The starting design is an 89-residue minibinder that lays a short strand along a strand of its target, a YopX protein domain-containing protein from Pedobacter, while three helices cover the neighboring surface. All structures and outcomes here are computed, and none has been checked by experiment.

Target sequence: MKYFDKINKNSSYFLSDIHEPNDNSIFLEIKKSTTSDVVQNIMVGKIGLNEKRRIEVDKKSEYFTIQFDGYVSYHVIEEGFINFQDNKDEYKAGEFSVFRVYSKSSYLDFILKETIANDIFPDEMKHYGLYCMNHVVHIISLTEPKIELIDCT

Starting binder: DEVYAANFFEVDADNPDDFEEAKQLRKMMKMLRRAEEQRDLELIERIKGVMERIAENFPDLRDVVRKFLDGLDELAEEIEEERRRRRRR

Predicted starting complex, target first:
């Protein structure tokens, strides 16, 4: 899978676009995070938090597009609800665990039970995870994704 | 200054690459905003439980979590005082 290791050499991305370009295709765009040079004090209600810097999308760096053609299922989780447990032995990733290929998956078990995809295409479904700052996306796909590196210069 | 909506990711200026801290801080900001909006004592207790789990899983955030827990305690006191005033009428 092209660029899998390169995506996972960076620890932090924003999901900057998600849509279906065709029937049964899901398109994802991820852009690197950058930390603002501006130091500021912020207020959250009555709570003062001092000496903070904002994390933003790095609009000047190269970014990736990831497209699955022939997904079986996908869902999006608001990152704020992601569980604290990280069962790293359940998936393959890289230096960081942004883009994941699961070897143990309750989500895949659910899809195996709820669909006929395995009857038609036995042992071809794989569970992919994409863990971004803002969203987490899980995809069950019959095929590997097409990953492109986009140069912004 | 004013209450910020919890739409931003913020890190400590001295540790700008701690993206996990930023995610947990944003989570706490959003929960506090929800508690302030709904003014529900049971919701506040559930939120405090989640914040305690954040401190357990991210020990470097213990001091920040304490600030949020203190803020939630203050909010709960304010709500209780309002309820006592209404009952005394």
């Amino acid at each position: 899978m092209k660029y899998f290791d390169k995506i996972n050499k960076n620890s932090s991305y924003f999901l900057s676009d998600i849509h279906e370009p065709n029937d049964n295709s899901i398109f994802l765009e991820i852009k690197k995070s950058t930390t603002s040079d501006v130091v500021q004090n912020i207020m959250v209600g009555k709570i003062g938090l001092n000496e903070k810097r904002r994390i933003e999308v790095d609009k000047k760096s190269e970014y990736f597009t990831i497209q699955f053609d022939g997904y079986v299922s996908y869902h999006v989780i608001e990152e704020g609800f992601i569980n604290f447990q990280d069962n790293k032995d359940e998936y393959k990733a890289g230096e960081f665990s942004v883009f994941r290929v699961y070897s143990k998956s309750s989500y895949l078990d659910f899809i195996l039970k709820e669909t006929i995809a395995n009857d038609i295409f036995p042992d071809e479904m794989k569970h992919y995870g994409l863990y971004c700052m803002n969203h987490v996306v899980h995809i069950i796909s019959l095929t590997e994704p097409k990953i492109e590196l986009i140069d912004c210069t | 200054d004013e209450v910020y909506a919890a739409n931003f990711f913020e890190v400590d200026a001295d540790n700008p690459d701690d993206f996990e801290e930023a995610k947990q801080l944003r989570k706490m900001m959003k929960m506090l905003r929800r508690a302030e909006e709904q003014r529900d004592l049971e919701l506040i207790e559930r939120i405090k439980g989640v914040m305690e789990r954040i401190a357990e899983n991210f020990p470097d955030l213990r001091d920040v979590v304490r600030k949020f827990l203190d803020g939630l305690d203050e909010l709960a006191e304010e709500i209780e005082e309002e309820r006592r005033r209404r009952r005394r009428r």

The binder's strand pairs with the backbone of target Arg53 and Ile55. Its helices reach a hydrophobic patch formed by target Val44, Ile47 and Leu49, as well as target Glu78, Phe84 and Met133. Each round alters the parent sequence, meaning the best design so far.

## Round 1: Larger side chains

What do F8Y, L25F and E78M do together? Their predicted effect is strongly negative. Binder Tyr8 still rests on target Arg54, Phe25 reaches target Ile42 as well as Leu49, and Met78 gives up a glancing contact with target Lys46. The binder shifts, however, and its Phe9 loses target Phe14, Met133 and a backbone hydrogen bond to Ile55. Added bulk may displace the strand, though no single change can be blamed.

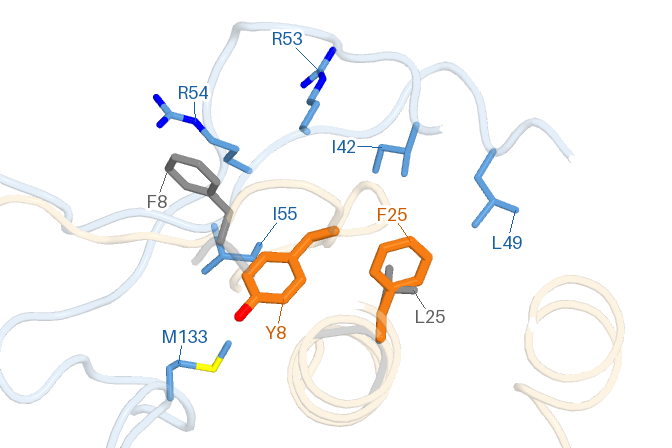
F8Y and L25F near target Ile42, Leu49 and Arg54, with the old binder laid onto the new pose, old side chains gray, new ones orange and target residues blue. Each close-up shows one of several predicted models, with close polar atoms joined by dashes; the text counts only contacts that most of the models share.

## Round 2: Two phenylalanines

How does the binder respond to E2V, F58M and F68L? The set is predicted to be deleterious. Binder position 2 loses a faint contact with target Met43, position 58 lets go of target Phe84, and Leu68 keeps target Ile47 but not Leu49. The rings probably cover surface that their replacements cannot.

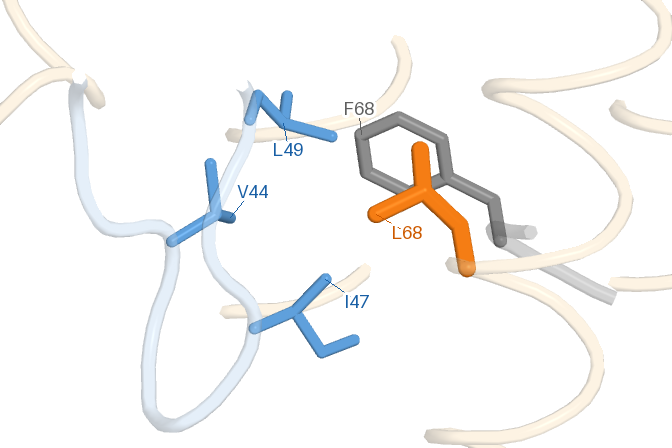
F68L beside target Val44, Ile47 and Leu49.

## Round 3: Charge or ring

What happens when E10Y puts a ring in place of an acid? The predicted effect is positive, and the change enters the parent sequence. Binder Glu10 formed a salt bridge with target Arg54. Tyr10 gives that up, but still touches target Ile42 and Arg54, hydrogen-bonds to the latter and adds target Lys52. A ring lying against these long side chains may be worth more than an exposed charge pair.

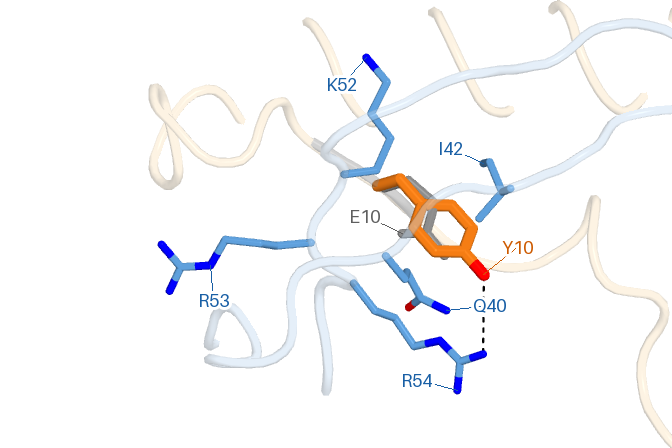
E10Y among target Ile42, Lys52 and Arg54.

## Round 4: Size in the first helix

Does size matter when F19V swaps one hydrophobic residue for another? The change is predicted to be strongly deleterious. Binder Phe19 spans target Ser12, Ser33, Ile55 and Met133, whereas valine reaches only Ser12 and Met133. The binder moves, and its Phe9 separates from target Phe14 and Ile55, suggesting that the large ring braces the strand.

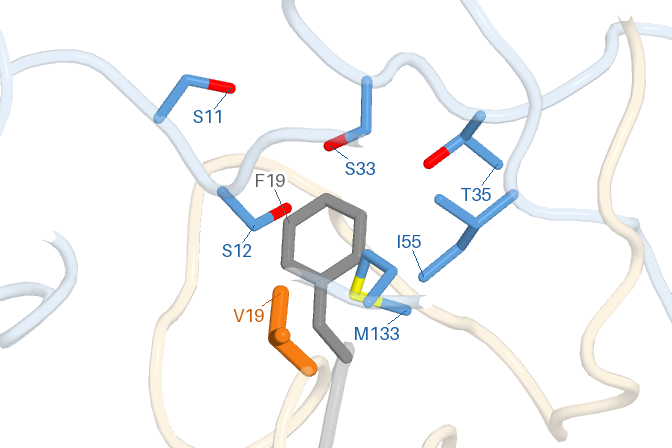
F19V with target Ser12, Ser33, Ile55 and Met133.

## Round 5: Amide to acid

What does an extra charge from Q38E bring? It is predicted to be neutral. Neither side chain at binder position 38 keeps contact with the target, so the charge presumably has little to act on.

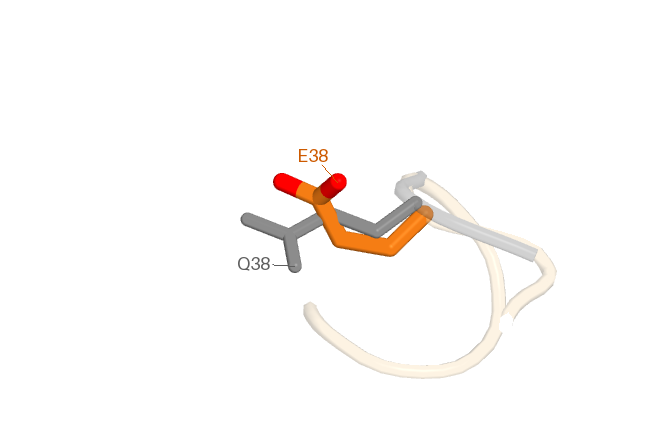
Q38E, with no target residue close enough to draw.

## Round 6: Moving aromatics around

How do F8G, F9Y and L32Y fare? Together they are predicted to be beneficial, and all three are carried forward. Binder Gly8 gives up contact with target Arg54. Tyr9 retains the old ring's partners, adds target Asn134 and hydrogen-bonds to the backbone of target Met133. Binder Tyr32 covers target Val44 and Ile47, as leucine did. This round cannot separate their contributions.

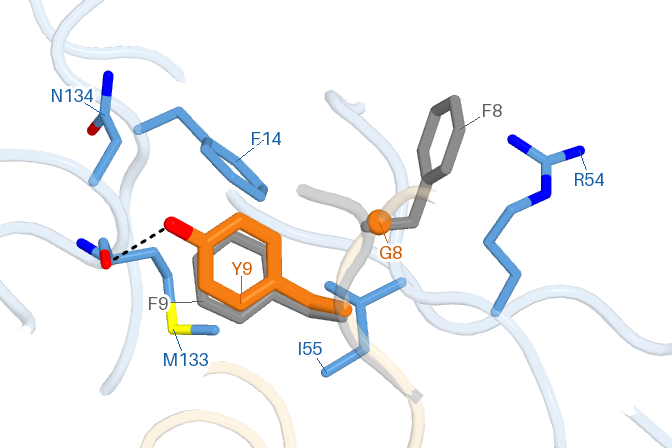
F9Y and F8G near target Phe14, Arg54, Ile55, Met133 and Asn134.

## Round 7: A pair of acids

What follows from A6D with Y32E? The predicted effect is large and negative. Binder Asp6 gains a salt bridge to target Arg54, but Glu32 sets a charge against target Val44 and Ile47, and the binder's second helix loses contacts with target Phe84. Stripping water from a carboxylate on a hydrophobic patch is a plausible cost.

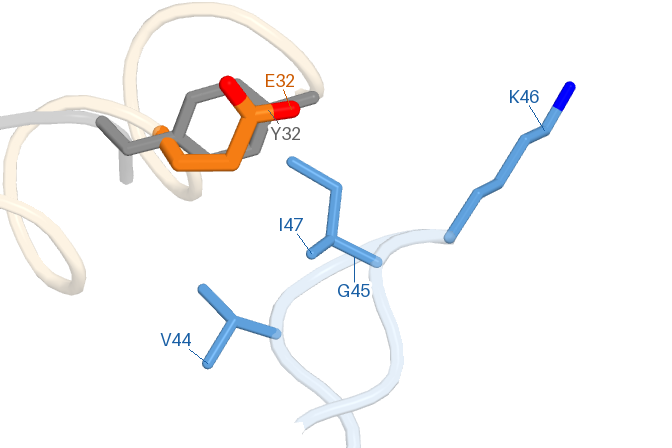
Y32E beside target Val44, Gly45, Lys46 and Ile47.

## Round 8: Side chain size on the strand

Does the strand notice V11A? The change is predicted to be neutral, so valine stays. Binder Ala11 no longer nestles against target Arg53, but keeps the backbone hydrogen bond to it and the contact with target Ile55. Those appear to suffice.

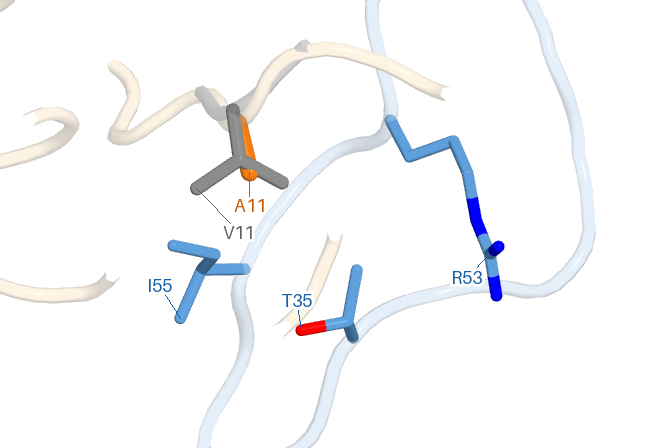
V11A near target Thr35, Arg53 and Ile55.

## Round 9: One acid alone

What does A6D do by itself? Its predicted effect is negligible, and it is not kept. Where alanine had no lasting contact, binder Asp6 again pairs with target Arg54, and binder Val3 gains backbone bonds to target Asn41 and Met43, all without evident reward. This points to Y32E as the likely source of the loss in round 7.

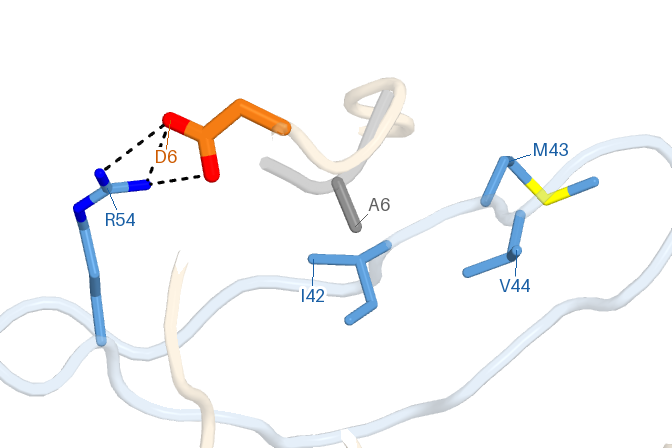
A6D with target Ile42, Met43, Val44 and Arg54.

## Round 10: The hydroxyl at position 9

What if Y9F accompanies V11A? The pair is predicted to be neutral, leaving the parent sequence as it is. Binder Ala11 behaves as before. Phe9 loses target Asn134 and the hydrogen bond to target Met133, but its ring stays seated. The hydroxyl therefore seems dispensable, and is unlikely to explain round 6 alone.

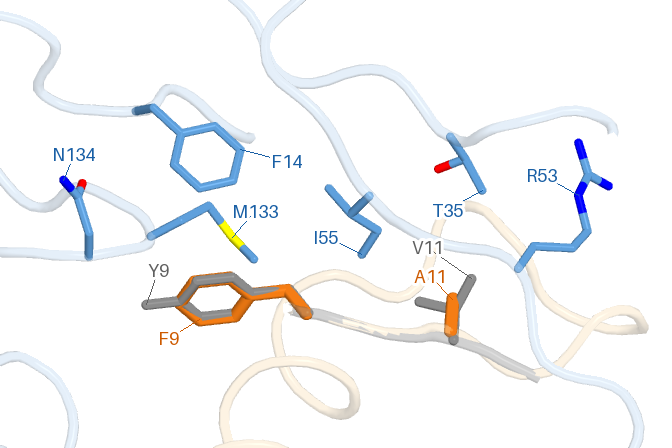
Y9F and V11A near target Phe14, Arg53, Ile55, Met133 and Asn134.

## Round 11: Proline in the third helix

What comes of D63P? The predicted effect is neither positive nor negative. Proline can disrupt a helix, but neither residue at binder position 63 engages the target. A salt bridge between binder Glu78 and target Lys46 disappears at no apparent cost.

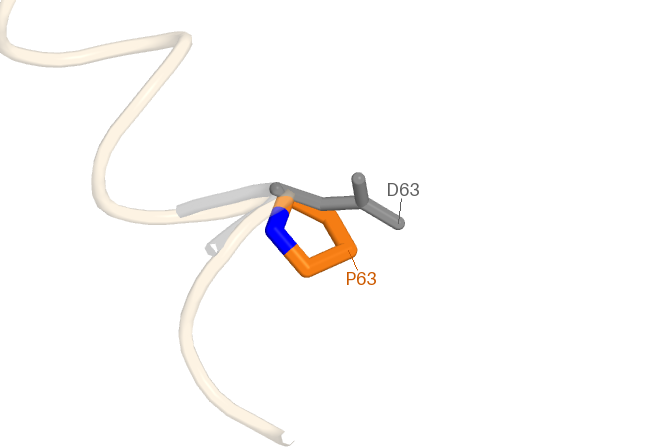
D63P, with no target residue near enough to show.

## Round 12: Two polar swaps

Do A6N and K30R alter the picture? They are predicted to be neutral and are set aside. Binder Asn6, like alanine, finds no steady partner, while Arg30 takes over lysine's salt bridge to target Glu78.

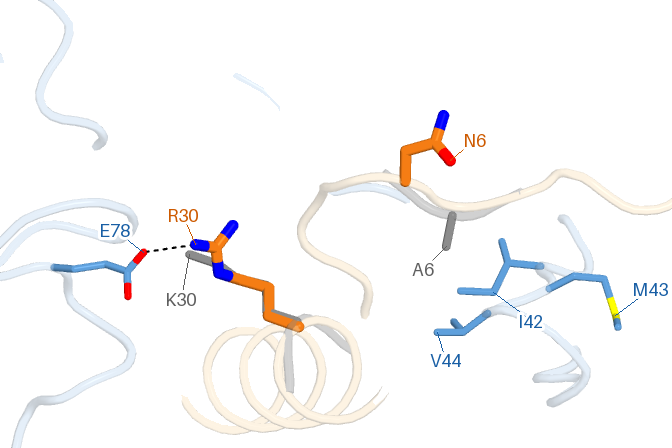
K30R and A6N with target Ile42, Met43, Val44 and Glu78.

## Round 13: Lysine or arginine

And K30R alone? Its predicted effect is also negligible. Either positive side chain pairs with target Glu78, so the two look interchangeable, and the parent sequence keeps lysine.

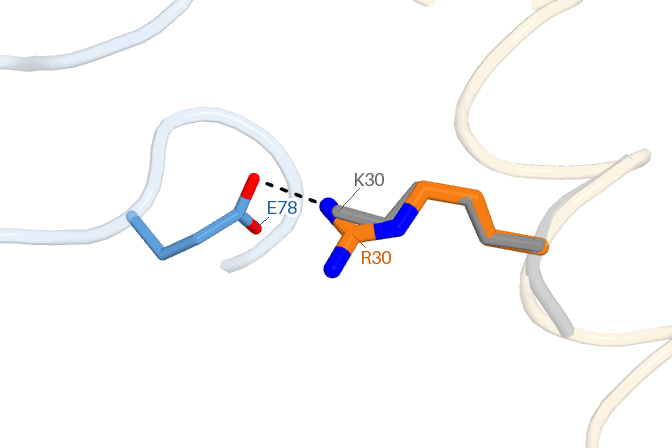
K30R beside target Glu78.

## Round 14: A ring at position 11

How does the strand take V11Y? Here the predicted effect is negative. Binder Tyr11 keeps the backbone bond to target Arg53 and the contact with Ile55, but trades packing against Arg53 for target Thr35. Nearby, binder Ala13 stops resting against target Glu51. Since valine and alanine both fit, crowding is a reasonable explanation.

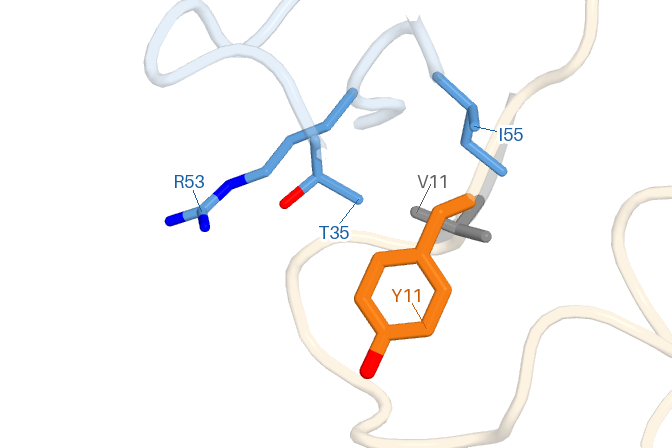
V11Y among target Thr35, Arg53 and Ile55.

## Round 15: Strand and helix together

What happens when V11A comes with R33L? The combination is predicted to be beneficial and becomes the parent sequence. Binder Arg33 only grazed target Val44, whereas Leu33 settles against it, and Ala11 preserves the strand pairing. Binder Val3 also gains backbone bonds to target Asn41 and Met43. Because V11A alone made no difference, and those bonds brought no gain in round 9, leucine's hydrophobic fit is the likelier cause, though it is not tested alone.

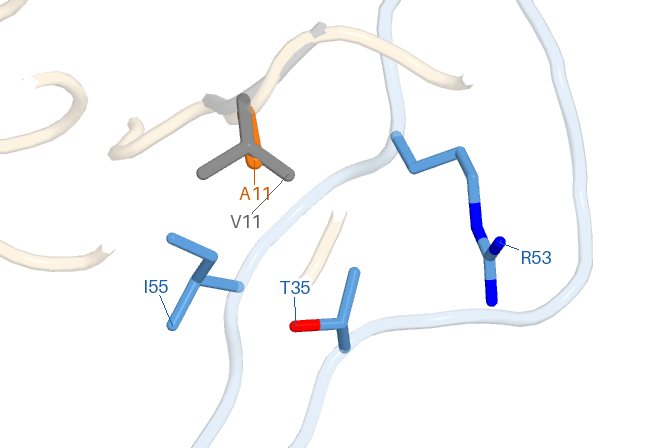
V11A beside target Thr35, Arg53 and Ile55.

## Round 16: Neighbors on the first helix

Where do M29Q and K30R lead? They are predicted to be neutral, and neither is retained. Binder Gln29 touches target Val44 as methionine did, and Arg30 maintains the bridge to target Glu78. Binder Val3 and Ala5 lose their backbone bonds to the target, again suggesting that these matter little.

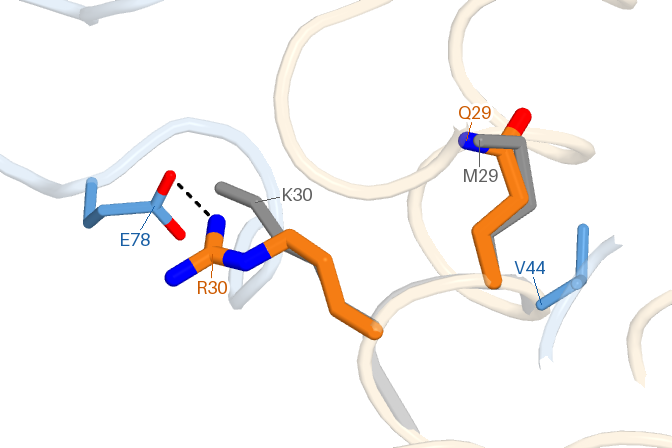
K30R and M29Q near target Val44 and Glu78.

## What the target asks for

The best design comes from round 15 and carries F8G, F9Y, E10Y, V11A, L32Y and R33L. Their combined predicted effect relative to the start is strongly positive, and the interface is modelled with confidence.

Final binder: DEVYAANGYYADADNPDDFEEAKQLRKMMKMYLRAEEQRDLELIERIKGVMERIAENFPDLRDVVRKFLDGLDELAEEIEEERRRRRRR

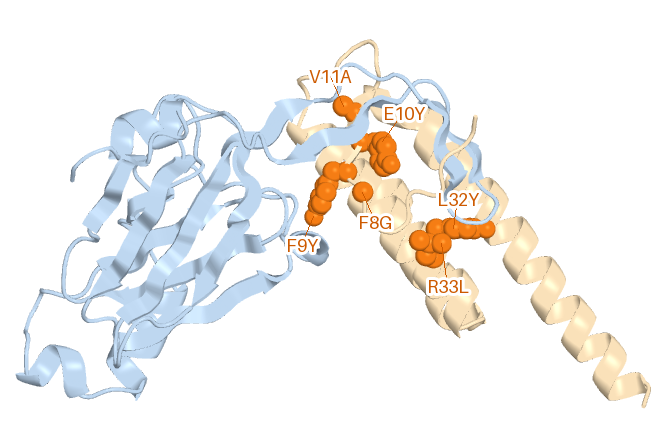
The whole final complex, with the target pale blue, the binder pale orange and side chains that differ from the start as orange spheres.

The predictions favor a binder strand paired with target Arg53 and Ile55. It carries an aromatic ring at position 9 against target Phe14 and Met133, tyrosine at 10 against target Ile42, Lys52 and Arg54, and a small residue at 11. Binder Phe19 appears to hold this arrangement in place.

They also favor hydrophobic cover for target Val44, Ile47 and Leu49, supplied here by binder Leu25, Met29, Tyr32, Leu33 and Phe68, although glutamine is tolerated at 29. Either lysine or arginine at binder position 30 suits target Glu78.

The models argue against shrinking binder Phe19, placing a large ring at 11 and, probably, putting an acid at 32. Enlarging binder Leu25 or replacing Phe58 and Phe68 is suspect too, though that evidence comes only from combined changes. Extra salt bridges and hydrogen bonds around the edges bring little predicted gain by themselves.